# Substitutions in an antibody Fv designed against a BolA family transcriptional regulator

The target, a BolA family transcriptional regulator: MQAEDVKSLLQEKLPGTQVEVEGEGCNFQLNLISDELAGQSPVKRQQQVYAHLNAWIADGSIHAVTMKFFSRAAWAERS

The starting Fv, numbered sequentially along each chain: VH: QVQLVQSGAEVKKPGASVKVSCKASGYTFTNYLMHWVRQAPGQGLEWMGYIDPKSGETKYNEKFRGKATMTSDTSASTAYMELSSLRSDDTAVYYCARDMPIMLYLAYWGQGTTVTVSS VL: DIVMTQSPSTLSASVGDRVTITCKASQDVDVVVAWYQQKPGKAPKLLISDTSTLQSGVPSRFSGSGSGTEFTLTISSLQPDDFATYFCQQAQGLTITFGQGTKLEIK

The predicted pose of the binder on its target:
Amino acid sequence: MQAEDVKSLLQEKLPGTQVEVEGEGCNFQLNLISDELAGQSPVKRQQQVYAHLNAWIADGSIHAVTMKFFSRAAWAERS
Amino acid sequence: QVQLVQSGAEVKKPGASVKVSCKASGYTFTNYLMHWVRQAPGQGLEWMGYIDPKSGETKYNEKFRGKATMTSDTSASTAYMELSSLRSDDTAVYYCARDMPIMLYLAYWGQGTTVTVSS
Amino acid sequence: DIVMTQSPSTLSASVGDRVTITCKASQDVDVVVAWYQQKPGKAPKLLISDTSTLQSGVPSRFSGSGSGTEFTLTISSLQPDDFATYFCQQAQGLTITFGQGTKLEIK
């Protein structure tokens, strides 16, 4: 499993969301950049992302994933 | 049933080393991280790090870098944590724990292994 | 590193009381907070994940809330089985930090 595969899937399934992935192998930190997601219920936005990864978690392609959500402004301020 | 069974209590002298084992059952050992957590007498919990049993990849809390070494034996479904150059302040209970894949919440814990370092 | 600071360090209460334990994060952790209960001589037990999601078998008198940097664990009506030490936890960047713990004692 590659970080680029996770990024590509999530950006396809979450249009308008920029996804940056840290980590390698089977263990990833996801940074999800979207004003829309950042404004949603925290539990709901996390579940939306997790739902797209379930098959990979179940088959052992992903062992661990953590997520952090950013508005576009907050992400820009990080750098 | 996920079960994590740790090796028994150890009494060591300063300068020695100790290797604690954690045998896993009830799940696919190579599909999940194994974490180690320390608790000194009367103190809180300190995350030490994890090992990914499939790749051997480790991540250490910087406090324990150079003190702890995490390994695993996939054929035995067993994780190991070795402490080197033991000091009296290494006296603690050491837990292994398996996470849930999302956000690393530690859902399953071993019973703990007491390591006592005294002269 | 993200620092998790719990308050109070010790809380004395009576059976039937409503108690609240607070955990503050040094930076925004969204809702990525768990709570653990630990009784003497036993391993910690996961009570709550994602700030407010009760784990299977956890009594409904336990609840969690918060977001960003401030989080609470509430026990609505304290029972004898609830006297224990409680820890909060965060896990950003595939690392884990625990709060220092809150000891809940019988008054």

All structures and outcomes here were computed predictions, and none was confirmed by experiment.

## Round 1: Light Leu94

Tyrosine in place of light Leu94 was, in predicted binding, a large step backward from the starting sequence. The leucine, in CDR-L3, had rested against target strand residues Asn27 and Phe28. The variant could not be placed reliably on the target, so crowding by the larger ring was only a possible explanation.

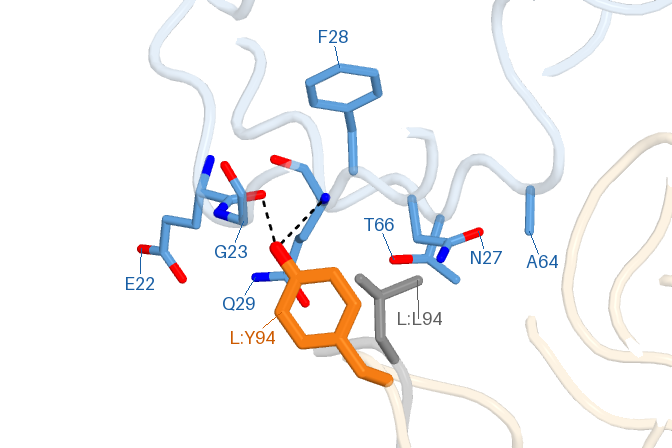
Tyrosine (orange) in place of light Leu94 (gray), with target residues including Asn27, Phe28 and Gln29 in blue. Throughout, dashed lines are the polar contacts of just the one model drawn; a bond that most other predictions lack is treated as absent in the text.

## Round 2: Heavy Ile102 and Met103

With glutamate in place of heavy Ile102 and serine in place of heavy Met103, the modelled interaction lost much of its strength. In CDR-H3, the isoleucine had touched target Tyr50 and Val65, and the methionine target Gln46, Thr66 and Met67. No dependable pose emerged. Burying a charge, losing the methionine's nonpolar surface, or both could have been responsible.

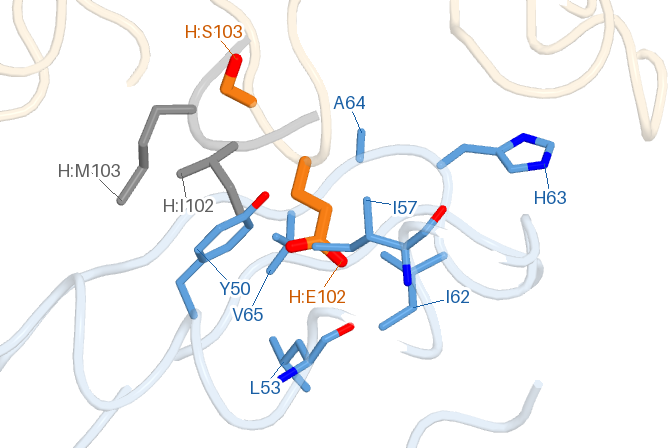
Glutamate and serine in place of heavy Ile102 and Met103, laid onto the earlier pose near target Tyr50 and Val65.

## Round 3: Heavy Leu33

Asparagine in place of heavy Leu33 was expected to make binding far tighter, and the variant became the parent sequence. This CDR-H1 position traded nonpolar contact with target Ala64 for a hydrogen bond to target Asn27. The backbones of heavy Asn31 and Ile102 gained hydrogen bonds to target His63, although heavy Met103 and Leu104 lost some packing. An amide can both donate and accept hydrogen bonds, which probably suited this polar patch.

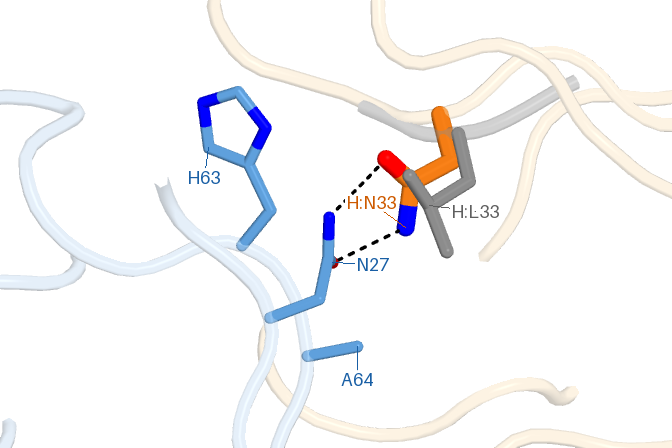
Asparagine in place of heavy Leu33, with target Asn27, His63 and Ala64.

## Round 4: Light Asp30 and Gly93

Arginines in place of light Asp30 and Gly93 were a major setback for predicted binding. In CDR-L1, a salt bridge to target Arg45 gave way to neighbouring positive charges. In CDR-L3, where glycine had only grazed the target, arginine reached target Gln29 but lay near target Lys68. Repulsion at either site plausibly outweighed the new contacts.

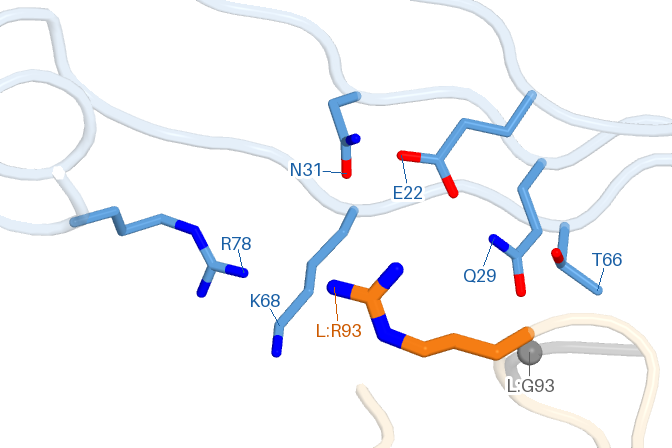
Arginine in place of light Gly93, with target Gln29, Thr66 and Lys68.

## Round 5: Heavy Lys54

With leucine in place of heavy Lys54, the computed interaction kept about the strength of the parent sequence, which stayed unchanged. The CDR-H2 lysine had contacted target Cys26 and His63 and hydrogen-bonded to the backbone of target Gly60. Leucine retained only the His63 contact, suggesting that lysine's charged tip contributed little.

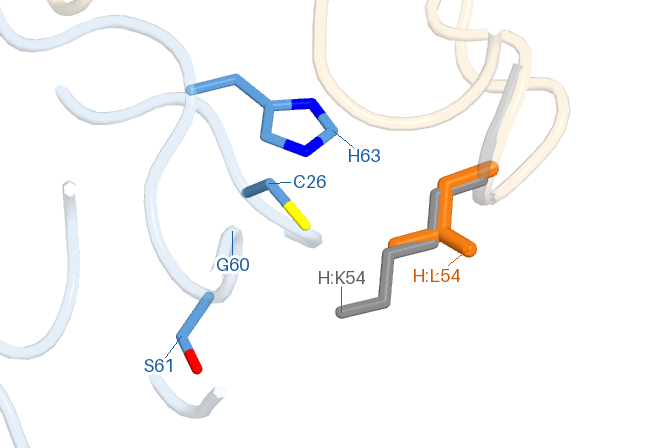
Leucine in place of heavy Lys54, with target Cys26, Gly60 and His63.

## Round 6: Light Asp50

Leucine in place of light Asp50 was expected to make little difference to binding and was not kept. This CDR-L2 position exchanged a hydrogen bond to target Gln46 for packing against target Gln46 and Gln47. Light Asp30 picked up a hydrogen bond to the same Gln46, perhaps compensating.

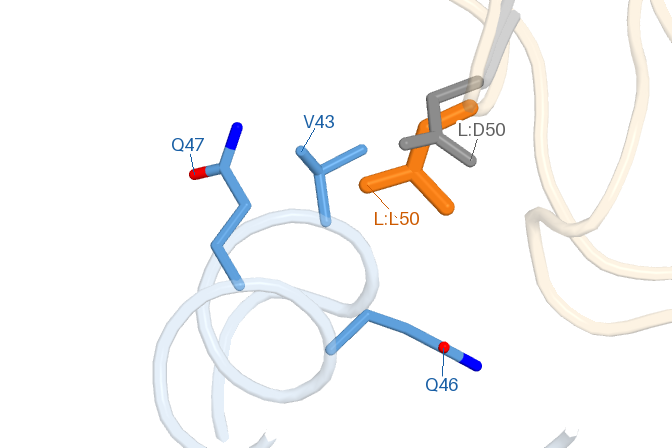
Leucine in place of light Asp50, with target Val43, Gln46 and Gln47.

## Round 7: Light Asp30

Serine in place of light Asp30 was neither a gain nor a loss in predicted binding, so aspartate stayed. The salt bridge to target Arg45 disappeared, leaving only glancing contact with that helix. Salt bridges often yield little once the cost of shedding water is paid, and this one appeared dispensable.

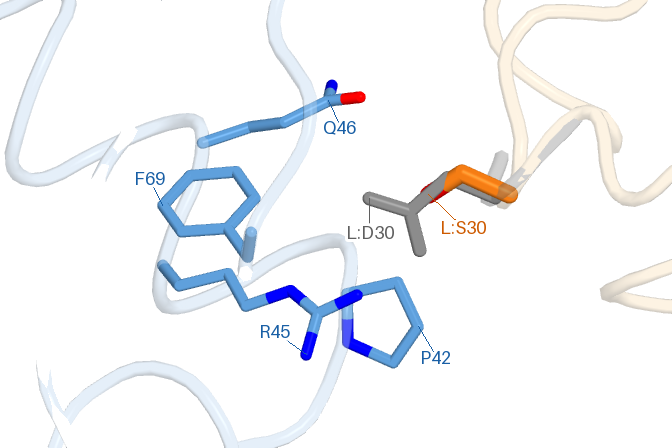
Serine in place of light Asp30, with target Pro42, Arg45 and Gln46.

## Round 8: Heavy Leu104 and light Leu94

With methionine in place of heavy Leu104 and tyrosine in place of light Leu94, the modelled interaction weakened greatly. Methionine preserved the CDR-H3 contact with target Ala64. Tyrosine hydrogen-bonded to the backbone of target Glu22, Gly23 and Gln29, but gave up leucine's packing against target Asn27, Ala64 and Thr66. Round 1 made tyrosine the likelier cause, though methionine was never tried alone.

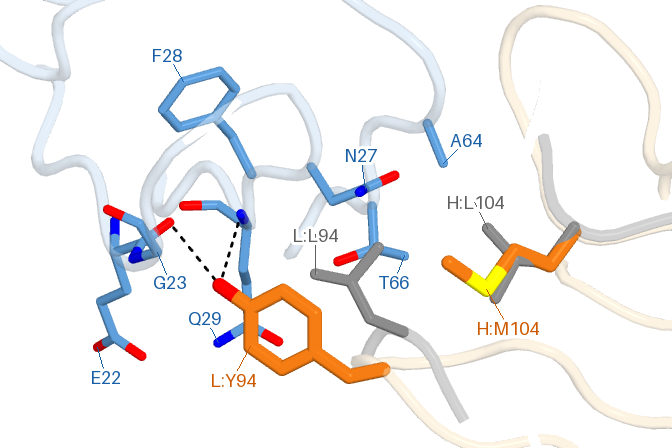
Tyrosine in place of light Leu94 and methionine in place of heavy Leu104, with target Phe28, Gln29 and Ala64.

## Round 9: Heavy Asn33 and Glu57

Aspartate in place of heavy Asn33, with serine in place of heavy Glu57, was expected to make binding much weaker. Aspartate hydrogen-bonded to target Asn27 and His63, but heavy Asp52 lost its bonds to both, and serine dropped the glutamate's bond to Asn27. The aspartates may have repelled each other while competing for the same partners.

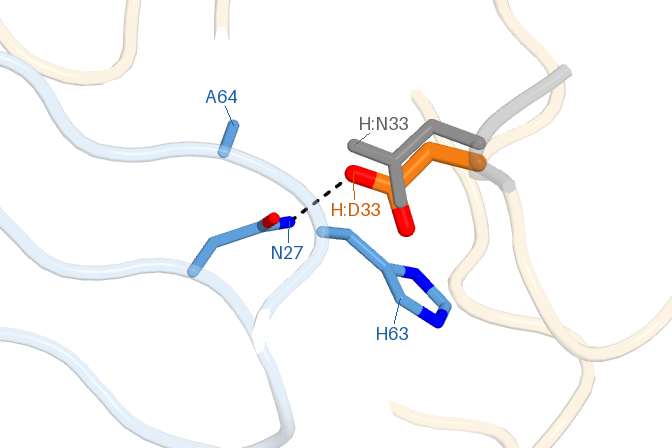
Aspartate in place of heavy Asn33, with target Asn27, His63 and Ala64.

## Round 10: Light Val32 and Leu94

Leucine in place of light Val32, with lysine in place of light Leu94, fell far behind the parent sequence in predicted binding. The valine had only brushed target Gln46, whereas Leu94 had nestled among target Asn27, Phe28, Ala64 and Thr66. A charge may have been unwelcome there, but no trustworthy pose was obtained, and either substitution could have contributed.

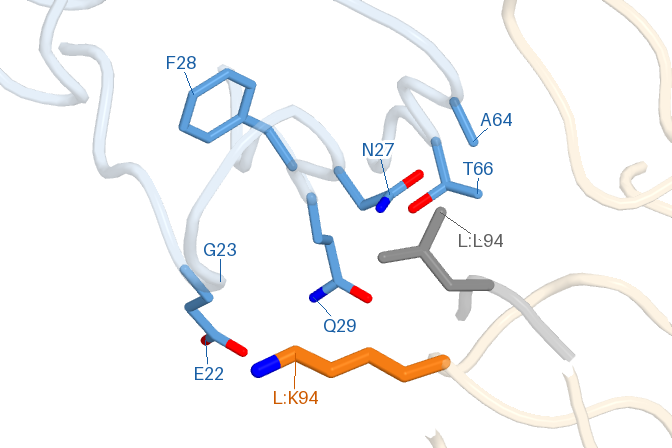
Lysine in place of light Leu94, with target Asn27, Phe28, Ala64 and Thr66.

## Round 11: Heavy Asn33 and Asp52

With aspartate in place of heavy Asn33 and phenylalanine in place of heavy Asp52, the computed interaction lost a great deal of strength. Both original residues had hydrogen-bonded to target Asn27, and Asp52 also to target His63. A phenyl ring could not replace those bonds, but the variant's placement was too uncertain to show what happened.

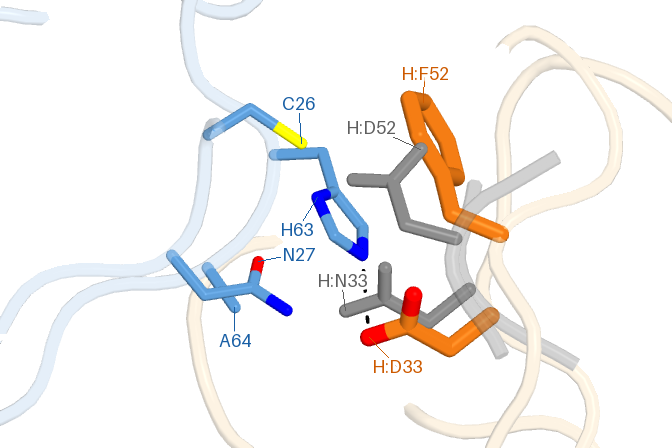
Phenylalanine and aspartate in place of heavy Asp52 and Asn33, with target Asn27 and His63.

## Round 12: Heavy Asn31 and light Val31

Arginine in place of heavy Asn31, with isoleucine in place of light Val31, was expected to tighten binding, and both entered the parent sequence. Arginine kept the backbone hydrogen bond to target His63 and reached target Gly60. Isoleucine, one carbon larger than valine, added target Gln46 to existing contacts with target Pro42 and Val43. Either extension could have supplied the gain.

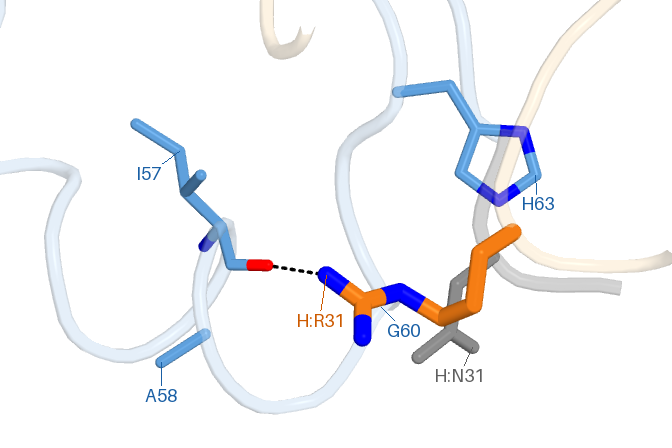
Arginine in place of heavy Asn31, with target Ala58, Gly60 and His63.

## Round 13: Heavy Lys54 and light Ile31

Asparagine in place of heavy Lys54, with glutamine in place of light Ile31, was a step backward in predicted binding. Asparagine scarcely reached target Cys26 and His63, and glutamine kept only target Pro42 among isoleucine's partners. Both polar amides offered less hydrocarbon surface, so lost packing at either site was a reasonable explanation.

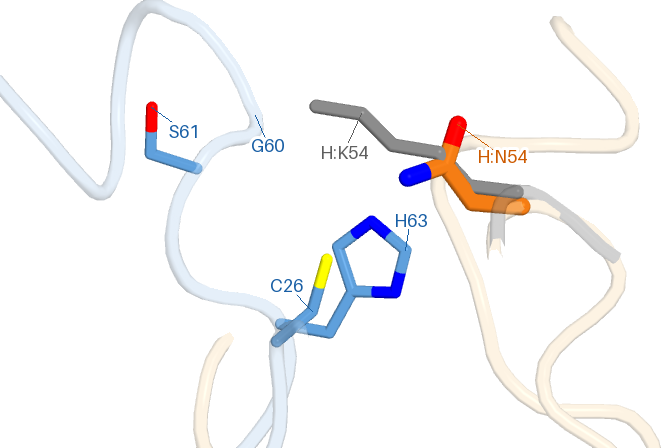
Asparagine in place of heavy Lys54, with target Cys26, Gly60 and His63.

## Round 14: Heavy Glu57

With serine in place of heavy Glu57, the modelled interaction held roughly steady, and glutamate was retained. This CDR-H2 position lost its hydrogen bond to target Asn27 and settled against target Glu24. That tolerance, although seen in a later parent sequence, pointed to heavy Asp33 as the main problem in round 9.

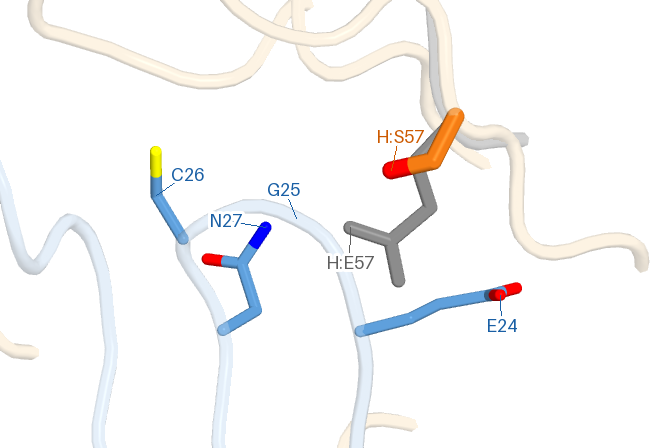
Serine in place of heavy Glu57, with target Glu24 and Asn27.

## Round 15: Heavy Asp52

Glutamate in place of heavy Asp52 was expected to weaken binding. Aspartate had bridged target Asn27 and His63. Glutamate kept the Asn27 hydrogen bond but left His63 for target Gly25 and Cys26, while heavy Lys54 and Glu57 also lost contacts. With the charge unchanged, the extra length probably upset the local geometry.

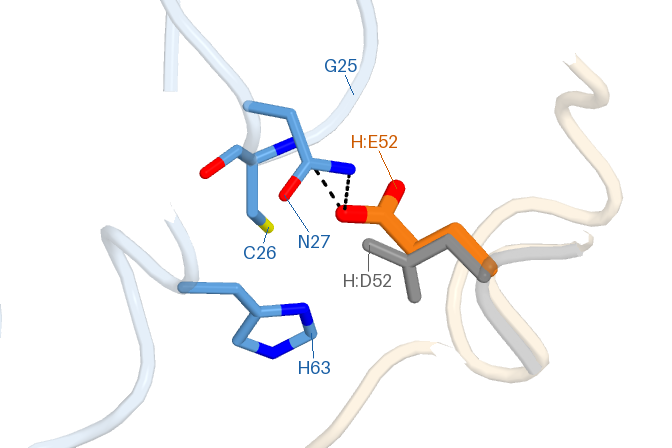
Glutamate in place of heavy Asp52, with target Gly25, Cys26, Asn27 and His63.

## Round 16: Heavy Arg31

Tyrosine in place of heavy Arg31 about matched the parent sequence in predicted binding and was not adopted. It preserved contact with target Gly60 and the backbone hydrogen bond to target His63, and also engaged target Asp59. Light Gly93 lost backbone hydrogen bonds, possibly offsetting that addition. A positive charge seemed unnecessary here.

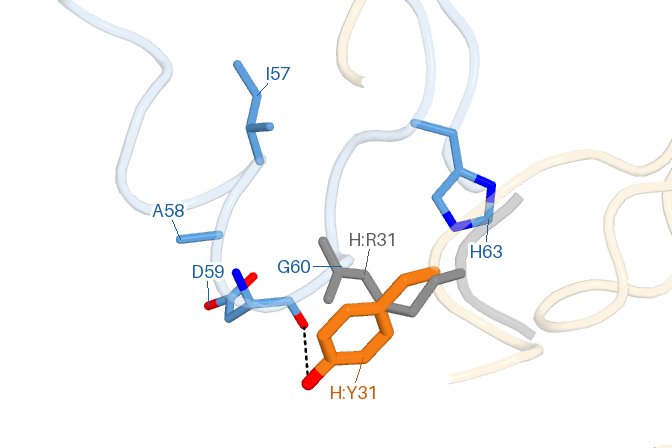
Tyrosine in place of heavy Arg31, with target Asp59, Gly60 and His63.

## Round 17: Heavy Ile102

With glycine in place of heavy Ile102, the computed interaction gained strength, and the substitution was carried forward. Side-chain packing against target Tyr50, Ile57 and Val65 vanished. Yet the main chain kept its hydrogen bonds to the backbone of target His63 and Val65 and gained another to target Tyr50. Glycine's small size and flexibility may have let CDR-H3 sit more comfortably along the target strand.

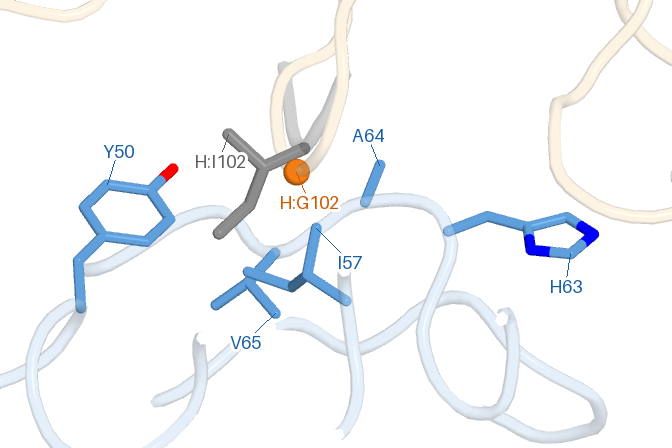
Glycine in place of heavy Ile102, with target Tyr50, His63 and Val65.

## Round 18: Heavy Tyr50 and light Val32

Threonine in place of heavy Tyr50, with serine in place of light Val32, was expected to leave binding much the same, and neither was kept. The tyrosine had leaned on target Asn27, and the valine had skimmed target Gln46. Neither replacement made lasting contact, suggesting that these positions contributed little.

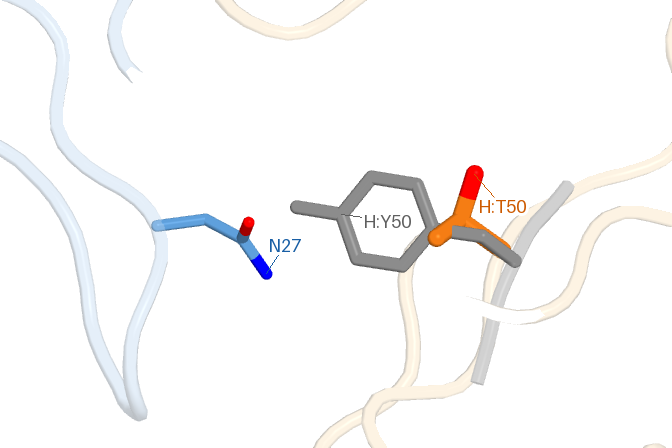
Threonine in place of heavy Tyr50, with target Asn27.

## The highest-ranked sequence

The round 17 variant ranked highest, with predicted binding far better than the start. It carried heavy Arg31, Asn33 and Gly102, together with light Ile31.

Its sequence: VH: QVQLVQSGAEVKKPGASVKVSCKASGYTFTRYNMHWVRQAPGQGLEWMGYIDPKSGETKYNEKFRGKATMTSDTSASTAYMELSSLRSDDTAVYYCARDMPGMLYLAYWGQGTTVTVSS VL: DIVMTQSPSTLSASVGDRVTITCKASQDVDIVVAWYQQKPGKAPKLLISDTSTLQSGVPSRFSGSGSGTEFTLTISSLQPDDFATYFCQQAQGLTITFGQGTKLEIK

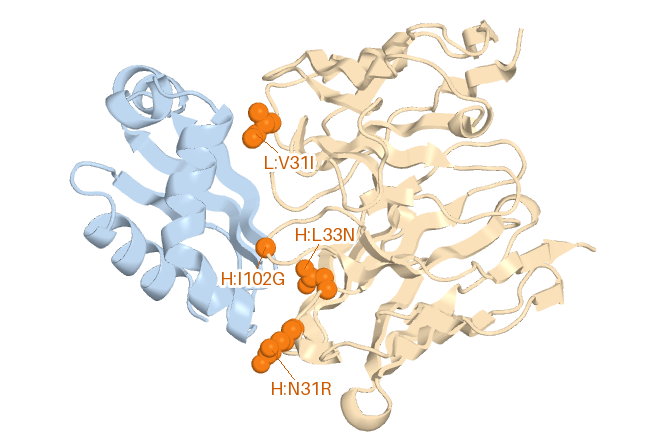
The final complex, with the target pale blue, the binder pale orange and side chains that differ from the start as orange spheres.

## What the predictions favored

Around target Asn27 and His63, the predictions favored short, well-placed polar side chains: asparagine at heavy 33 and aspartate at heavy 52. At heavy 102 they preferred glycine to isoleucine, with the backbone supplying the hydrogen bonds. Aliphatic packing suited the light chain, with Leu94 against the target's strands and Ile31 against its helix, although the latter's benefit was never separated from that of heavy Arg31.

Heavy 31 accepted arginine or tyrosine, and heavy 54 lysine or leucine. Heavy 50 and 57 and light 30, 32 and 50 also tolerated change.

The clearest choices to avoid were tyrosine at light 94, leucine at heavy 33 and glutamate at heavy 52. Paired substitutions argued, less directly, against acidic residues at heavy 33 or 102, serine at heavy 103, phenylalanine at heavy 52, lysine at light 94, and positive charges facing target Arg45 and Lys68.